User: The target is a bacterial CoA-binding domain-containing protein: MPSIAIVGASRDRTKYGNKAVRAFIQGGWTVYPVNRRENEIEGLQAYPGIGDIPGPVDRISLYVPPEVGITMLEDIALKNPSEFFLNPGSESPALVAVAKRLGMKPILACSIVNIGLRPDMFPDA

The starting design is a 65-residue minibinder: MMTRDELYERLEPYIAERLREEFGPGSEEDVDDYLQVLPPLDDDDEASFRAAKAAIDAVIERRAQ

Folding the sequences together gives this model.
Amino acid sequence: MPSIAIVGASRDRTKYGNKAVRAFIQGGWTVYPVNRRENEIEGLQAYPGIGDIPGPVDRISLYVPPEVGITMLEDIALKNPSEFFLNPGSESPALVAVAKRLGMKPILACSIVNIGLRPDMFPDA
Amino acid sequence: MMTRDELYERLEPYIAERLREEFGPGSEEDVDDYLQVLPPLDDDDEASFRAAKAAIDAVIERRAQ
């Protein structure tokens, strides 16, 4: 069963970081929500940082602004995911440059669409 | 010693005001995204608050460039 860390996961169902959690649960993935404040998101244990996730992760997907995401890139590289996604609103040229310098190949795409689902399938309520 | 929730509650108005000052009205809706950069708590409440403000300031300055 594939695993994903959703960085910037949220309890707010209007946000894409929440829709992603619900989408990947529906897709049959093991989901690790990452949020520094929340302990639980959509019934799942949330982790304050990427390094707190037990064991390896196949995919890491960013849902934070690039100025925030850039502070997390060393931890992401250390976790060494098979795939690293930058969703719309989470990428910038500076962030992409640092990610590549750390040896990653970021994929600039919507993670939900990548698994064949659509964000509008996951209601705000 | 301050809890994580207490630190975050003190920082929310600081982050909101910094965002409004730098990026205008409405930008404070991003506060939760900036809480994601906060360092772990220290046993010294004042040190925790200072480190958190510094992390927030650095990220906001990066966005402003």
């Amino acid at each position: 069963m594939p695993s994903i860390a959703i960085v910037g996961a949220s309890r707010d169902r209007t946000k894409y970081g929440n829709k992603a959690v619900r989408a990947f649960i529906q897709g049959g993935w093991t989901v690790y929500p990452v949020n520094r404040r929340e302990n639980e998101i959509e019934g799942l244990q949330a982790y304050p940082g990427i390094g707190d996730i037990p064991g390896p992760v196949d995919r890491i997907s960013l849902y934070v602004p690039p100025e925030v995401g850039i502070t997390m890139l060393e931890d992401i590289a250390l976790k060494n995911p098979s795939e690293f996604f930058l969703n719309p609103g989470s990428e910038s040229p500076a962030l992409v440059a640092v990610a590549k310098r750390l040896g990653m190949k970021p994929i600039l795409a919507c993670s939900i669409v990548n698994i064949g689902l659509r964000p509008d399938m996951f209601p705000d309520a | 010693m301050m809890t994580r929730d207490e630190l975050y509650e003190r920082l929310e108005p600081y982050i909101a005001e910094r965002l409004r000052e730098e990026f205008g009205p409405g930008s404070e809706e991003d506060v939760d995204d900036y809480l994601q950069v906060l360092p772990p708590l220290d046993d010294d409440d004042e040190a925790s608050f200072r480190a958190a403000k510094a992390a927030i300031d650095a990220v906001i300055e990066r966005r402003a460039q």

Where do they meet?

Advisor: The binder covers a target loop running through Asn35, Arg36 and Arg37, and a neighbouring patch formed by Pro65, Glu67 and Val68. Its first helix faces the loop, its third faces the patch, and its second spans both. All structures and outcomes here are computed predictions, with no experimental confirmation.

User: What does D33W do in the first round?

Advisor: It is predicted to diminish binding sharply. Binder Asp33, in the second helix, rests against target Pro65, whereas the tryptophan variant has no reliable placement on the target. The large ring may be too bulky for this spot.

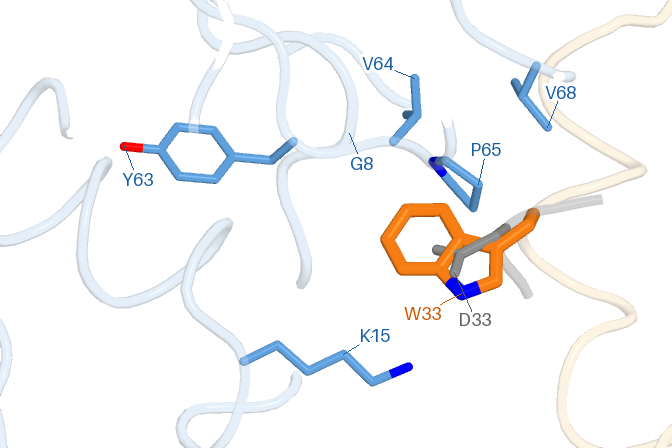
D33W is shown with the old side chain in gray, the new one in orange and target residues, including Lys15, Val64 and Pro65, in blue. These views use one predicted model apiece and draw its polar contacts as dashes; the text counts only contacts that most of the models share.

User: What about Q36Y with V37Y?

Advisor: The pair is predicted to be very harmful. In the binder's second helix, Gln36 touches target Asn35 and hydrogen-bonds to the backbone of target Arg36, while Val37 meets target Val68. With two tyrosines, no convincing complex emerges. Crowding is plausible, but neither substitution can be blamed alone.

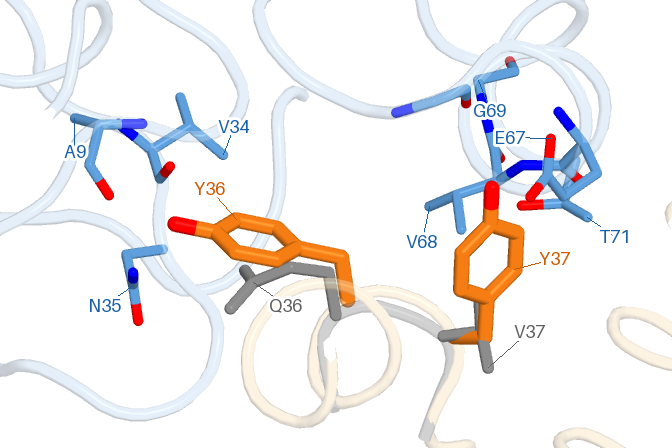
Q36Y and V37Y are overlaid on the earlier pose near target Asn35 and Val68.

User: And V59I, in the third helix?

Advisor: This variant is predicted to bind far more weakly. Binder Val59 sits against target Glu67 and Val68, and isoleucine leaves the binding arrangement uncertain. It adds only one carbon, which suggests there is little spare room.

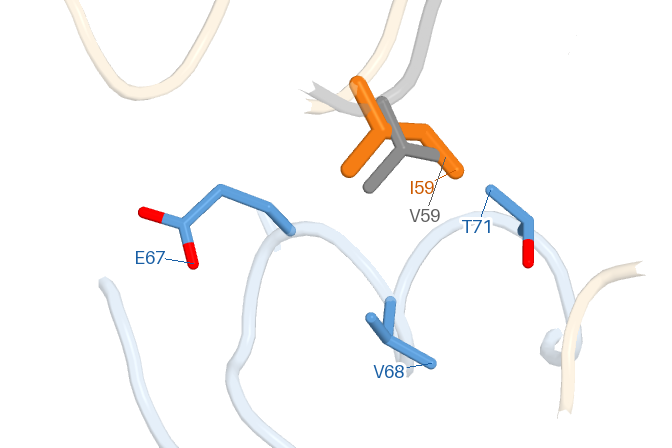
V59I appears beside target Glu67, Val68 and Thr71.

User: How does V59H fare?

Advisor: It too is predicted to diminish binding greatly. Valine's contacts with target Glu67 and Val68 give way to no dependable fit. Histidine and isoleucine differ chemically but are both larger than valine, so size is a likely cause.

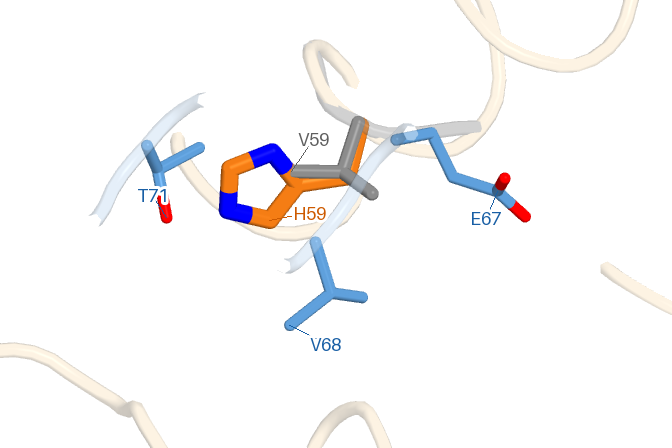
V59H is laid onto the earlier pose beside target Glu67, Val68 and Thr71.

User: What happens with D33E?

Advisor: It is predicted to be harmless but brings no gain, so the start remains the best design so far. Binder Glu33 still touches target Pro65, reaches Val64 and forms a salt bridge with Lys15. Meanwhile, binder Arg62 loses its packing against target Glu67, perhaps offsetting those additions.

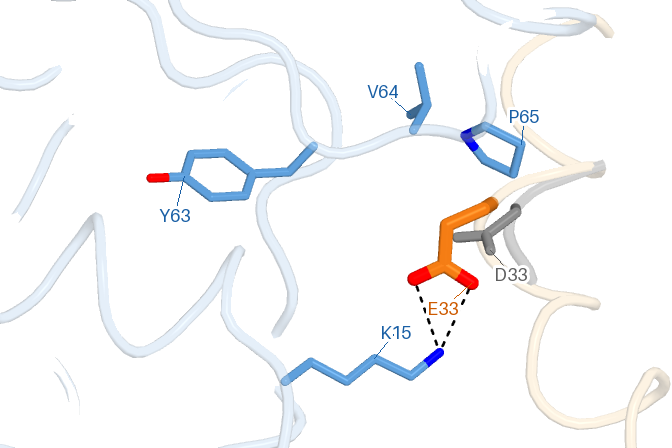
D33E is shown with target Lys15, Val64 and Pro65.

User: How about Q36K together with R63V?

Advisor: Much weaker binding is predicted. The pair replaces binder Gln36 at the target loop and removes binder Arg63's salt bridge to target Glu67, leaving no clear docking position. Either the lost bridge or a lysine near the target's arginines could be responsible.

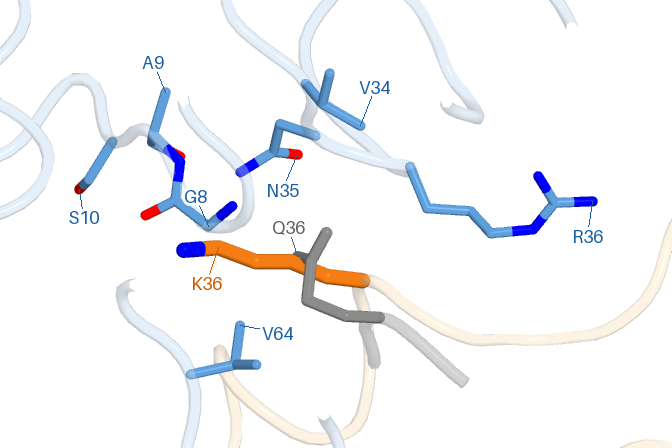
Q36K is superimposed on the earlier pose near target Val34, Asn35 and Arg36.

User: What do Y34N and R62L do?

Advisor: Together they are predicted to be severely harmful. Binder Tyr34 hydrogen-bonds to target Glu67 and lies against it and Val68, while binder Arg62 touches target Glu67 and Ile70. The variant cannot be placed reliably. Its shorter side chains may fall short of the target helix, though their effects are not separated.

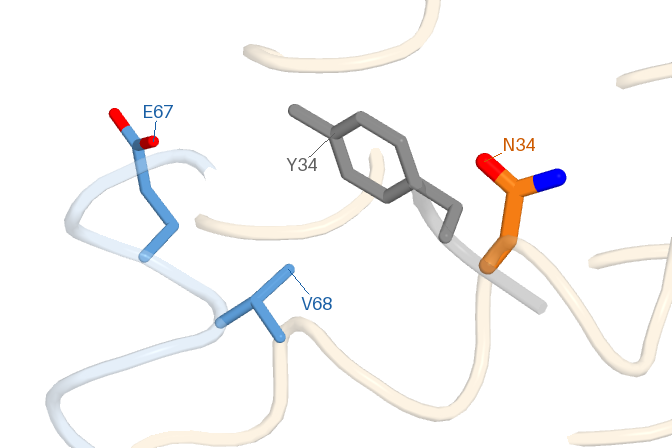
Y34N appears with target Glu67 and Val68.

User: And Q36D alone?

Advisor: It is predicted to diminish binding drastically. Binder Gln36 contacts target Asn35 and Arg36, but aspartate yields no trustworthy complex. Despite the nearby arginines, a short, charged side chain may be poorly suited to lying beside target Val64, Val68 and Met72.

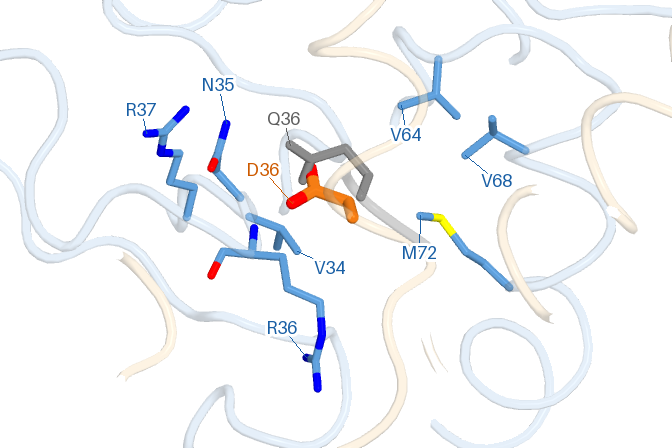
Q36D is overlaid on the earlier pose among target Asn35, Arg36, Val64, Val68 and Met72.

User: What comes of V37F plus R63I?

Advisor: The design is predicted to bind much more weakly. Binder Val37 and Arg63 normally meet target Val68 and Glu67, respectively, and their replacements leave the interface unresolved. Extra bulk at position 37, the missing salt bridge, or both could explain it.

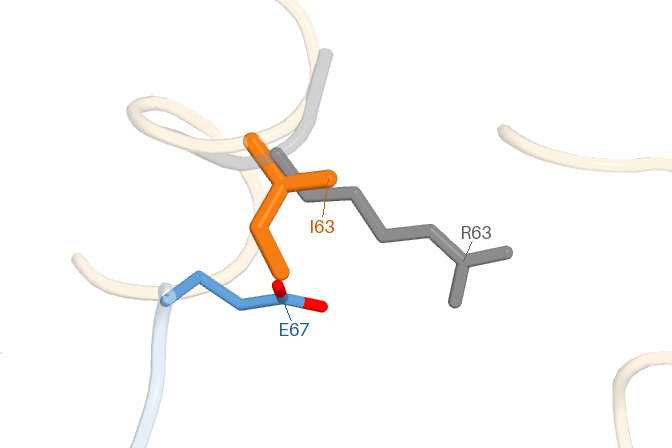
R63I is laid onto the earlier pose next to target Glu67.

User: And L38Q with R63V?

Advisor: This pair is predicted to be harmful, though less severely. Binder Leu38, in a loop, hydrogen-bonds through its backbone to target Arg36, and the variant's contacts are uncertain. Valine cannot replace binder Arg63's salt bridge to target Glu67, but the glutamine may also contribute.

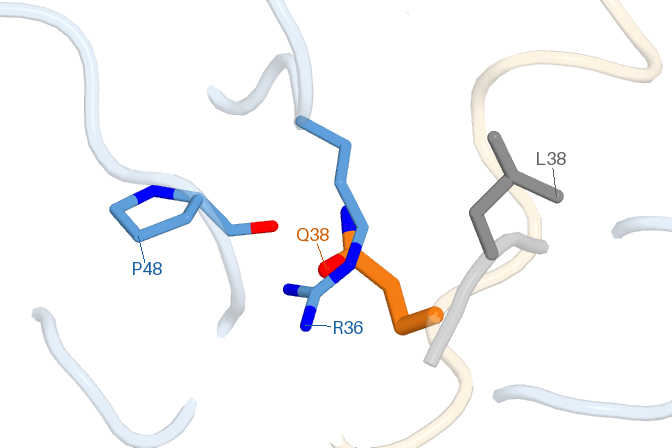
L38Q is superimposed on the earlier pose near target Arg36 and Pro48.

User: What does R4E do in the first helix?

Advisor: Predicted binding is about the same, and the substitution is not kept. Binder residue 4 trades a hydrogen bond to target Asn39 for a salt bridge with target Arg36. That arginine also gains hydrogen bonds with binder Tyr8 and the backbone of binder Pro39, but loses its packing with Tyr8. The exchanges seem to balance.

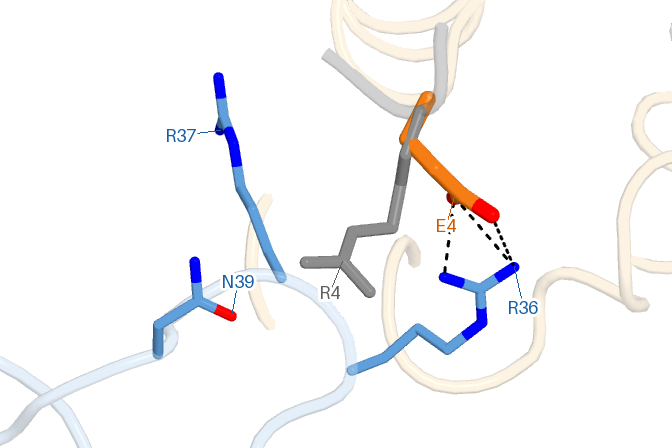
R4E is shown with target Arg36, Arg37 and Asn39.

User: What about E29R?

Advisor: It is predicted to be neutral, so the starting design stays. Either side chain at this second-helix position only grazes target Lys15, which probably explains why reversing the charge matters little.

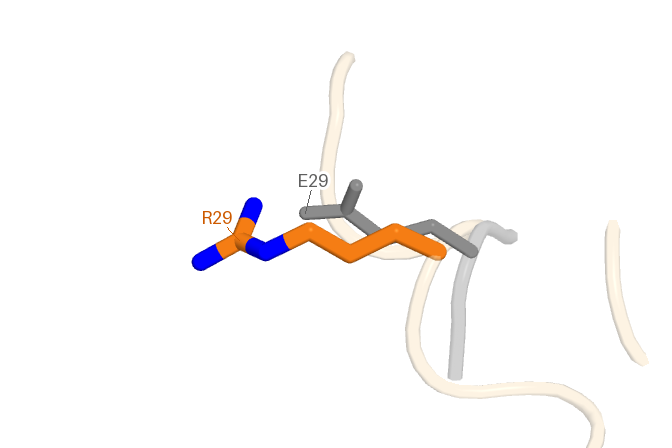
E29R is shown with no target residue close enough to draw.

User: How does Q36F turn out?

Advisor: It is predicted to boost binding and gives the new best design so far. Like glutamine, binder Phe36 touches target Asn35, but it also nestles against target Val34, Arg36, Val64, Val68 and Met72, and its backbone hydrogen-bonds to Arg36. The ring appears to fill a largely hydrophobic pocket, which would also explain why aspartate fares poorly.

Elsewhere, binder Tyr8 gains a hydrogen bond to target Arg36, and binder Asp33 reaches target Val64. There are possible costs: binder Asp32 approaches the like-charged target Glu38, and binder Val59 and Arg62 lose packing with target Val68 and Glu67, respectively.

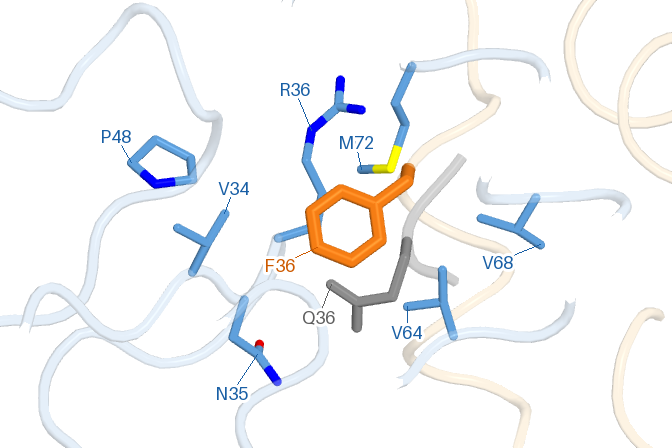
Q36F appears among target Val34, Asn35, Arg36, Val64, Val68 and Met72.

User: On that design, what do D30E and L38V do?

Advisor: They are predicted to be helpful, and both carry forward. Binder residue 30 only brushes target Lys15 and Pro65, before and after. Binder Leu38 has little contact with target Arg36 by this stage, whereas Val38 makes a backbone hydrogen bond to it. Binder Phe36 loses its own such bond, and binder Tyr8 loses packing with target Arg37. The binder's loop may settle more comfortably, but neither substitution is isolated.

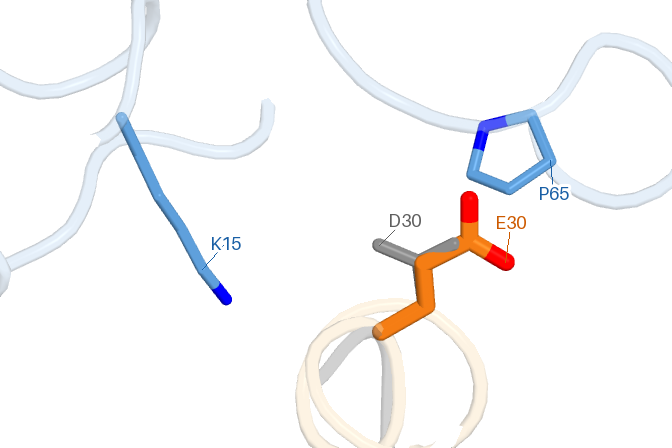
D30E is shown near target Lys15 and Pro65.

User: And V31A with V59A?

Advisor: This variant is predicted to bind more tightly and becomes the best design so far. Binder residue 31 has no lasting target contact either way, and Ala59 only skims target Glu67, which valine presses against. Binder Tyr34 gains packing with target Glu67 and loses it with Pro65, while binder Asp32 leaves target Glu38 and hydrogen-bonds to Asn35. A smaller residue 59 may let its neighbours fit better, consistent with the isoleucine and histidine rounds, although V31A could share the credit.

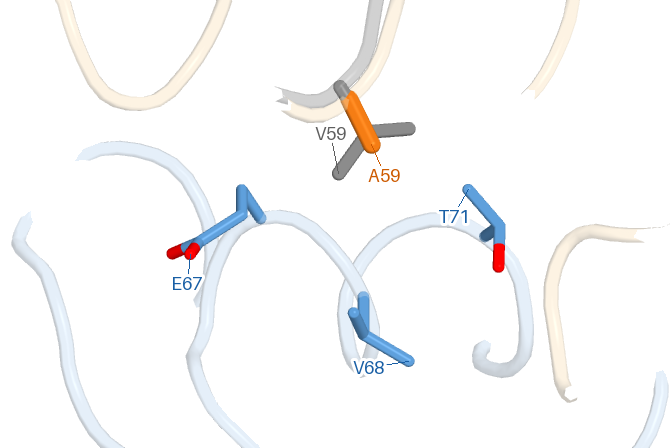
V59A appears beside target Glu67, Val68 and Thr71.

User: What is the effect of D45P?

Advisor: Little change in binding is predicted, and it is not adopted. Neither residue at this third-helix position steadily touches the target. Binder Phe36 loses contact with target Val7, apparently at little cost.

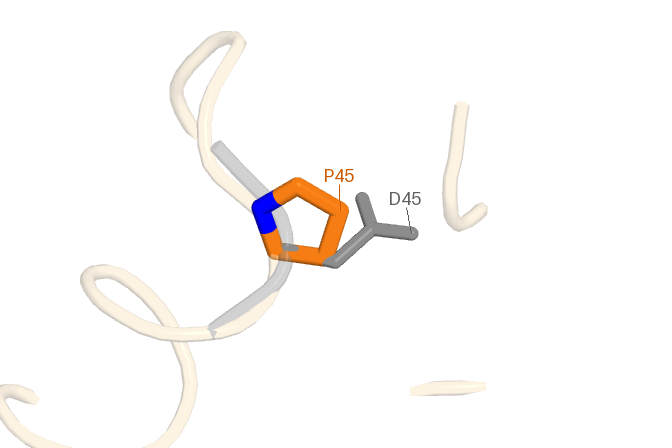
D45P is shown with no target residue within drawing range.

User: What about D33Y and R63Q?

Advisor: They are predicted to diminish binding greatly. Binder Tyr33 keeps aspartate's contacts with target Val64 and Pro65 and adds Gly8. Binder Gln63 still touches target Glu67, but without a salt bridge. Binder Val38 also loses its hydrogen bond to target Arg36, and binder Phe36 its contact with target Val7. Both the bulky ring and the lost charge are plausible causes, given earlier rounds.

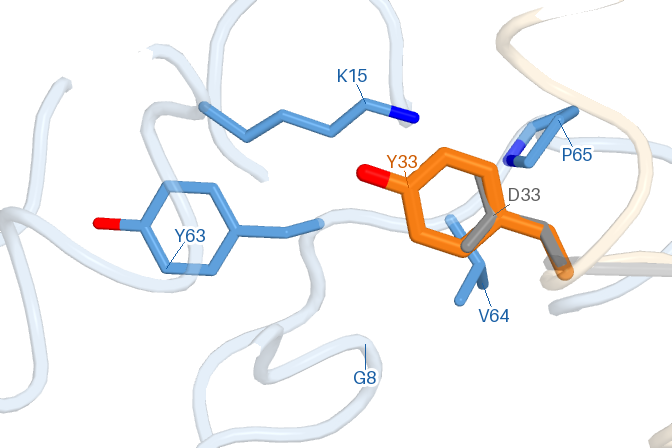
D33Y appears with target Gly8, Val64 and Pro65.

User: How do Y34S and V37S fare?

Advisor: The combination is predicted to be highly harmful. Binder Tyr34 and Val37 both cover target Val68, and the tyrosine hydrogen-bonds to target Glu67. With serines, no credible binding mode remains. They are probably too small and polar for this patch, though their separate effects are unknown.

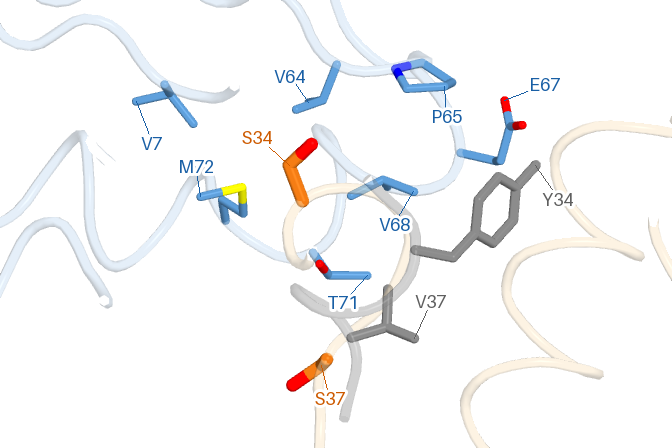
Y34S and V37S are overlaid on the earlier pose near target Glu67, Val68 and Met72.

User: And S27A?

Advisor: It is predicted to be harmless, with no advantage, so it is left out. Binder residue 27, in the second helix, makes no persistent target contact in either form. Binder Phe36 again parts from target Val7 without evident penalty.

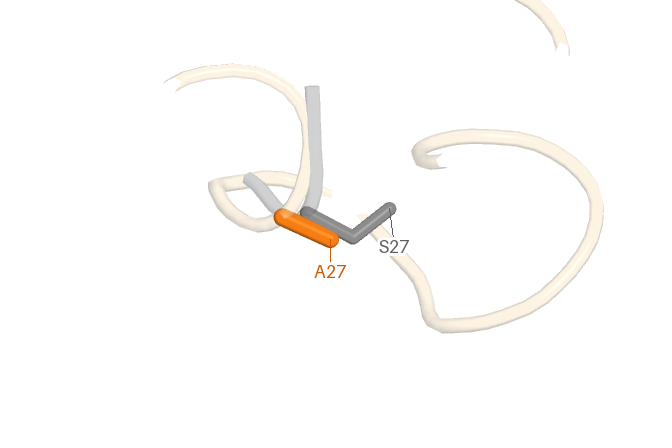
S27A is shown with no target residue near enough to include.

User: Which design is best overall, and what does this target want?

Advisor: The best carries D30E, V31A, Q36F, L38V and V59A: MMTRDELYERLEPYIAERLREEFGPGSEEEADDYLFVVPPLDDDDEASFRAAKAAIDAAIERRAQ

It is predicted to bind far more tightly than the start, with a confidently modelled interface.

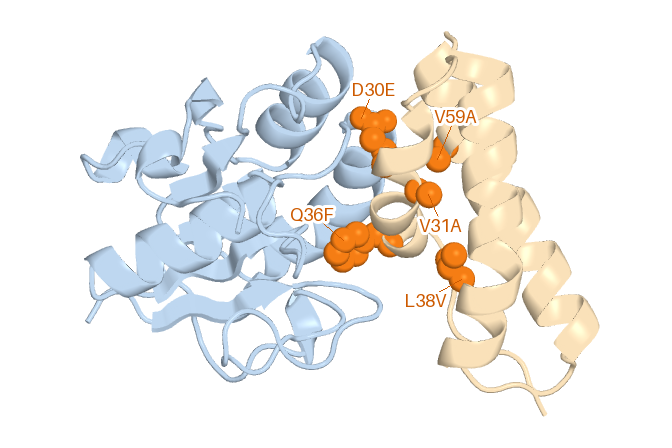
The final complex has the target in pale blue, the binder in pale orange and side chains that differ from the start as orange spheres.

The predictions favor a hydrophobic centre on the binder's second helix. Phenylalanine at 36 fills the pocket lined by target Val34, Val64, Val68 and Met72, and is the only substitution predicted to help on its own. Beside it, binder Tyr34 and Val37 cover target Val68, and a modest acidic residue at binder position 33 suits target Val64 and Pro65.

Polar contacts surround this centre. Binder Glu12 and Arg63 form salt bridges with target Arg37 and Glu67, respectively, and binder Asp32 hydrogen-bonds to target Asn35. The backbones of binder Leu35 and Val38 hold target Arg36. Binder Tyr8 lies against both target arginines, and binder Arg62 against target Ile70.

The predictions also favor a small side chain at binder position 59, and argue against large aromatics at 33 and charge at 36. Less certainly, since the evidence comes from paired substitutions, they discourage shrinking binder Tyr34, swapping Val37 for an aromatic or serine, and removing the positive charge at 63.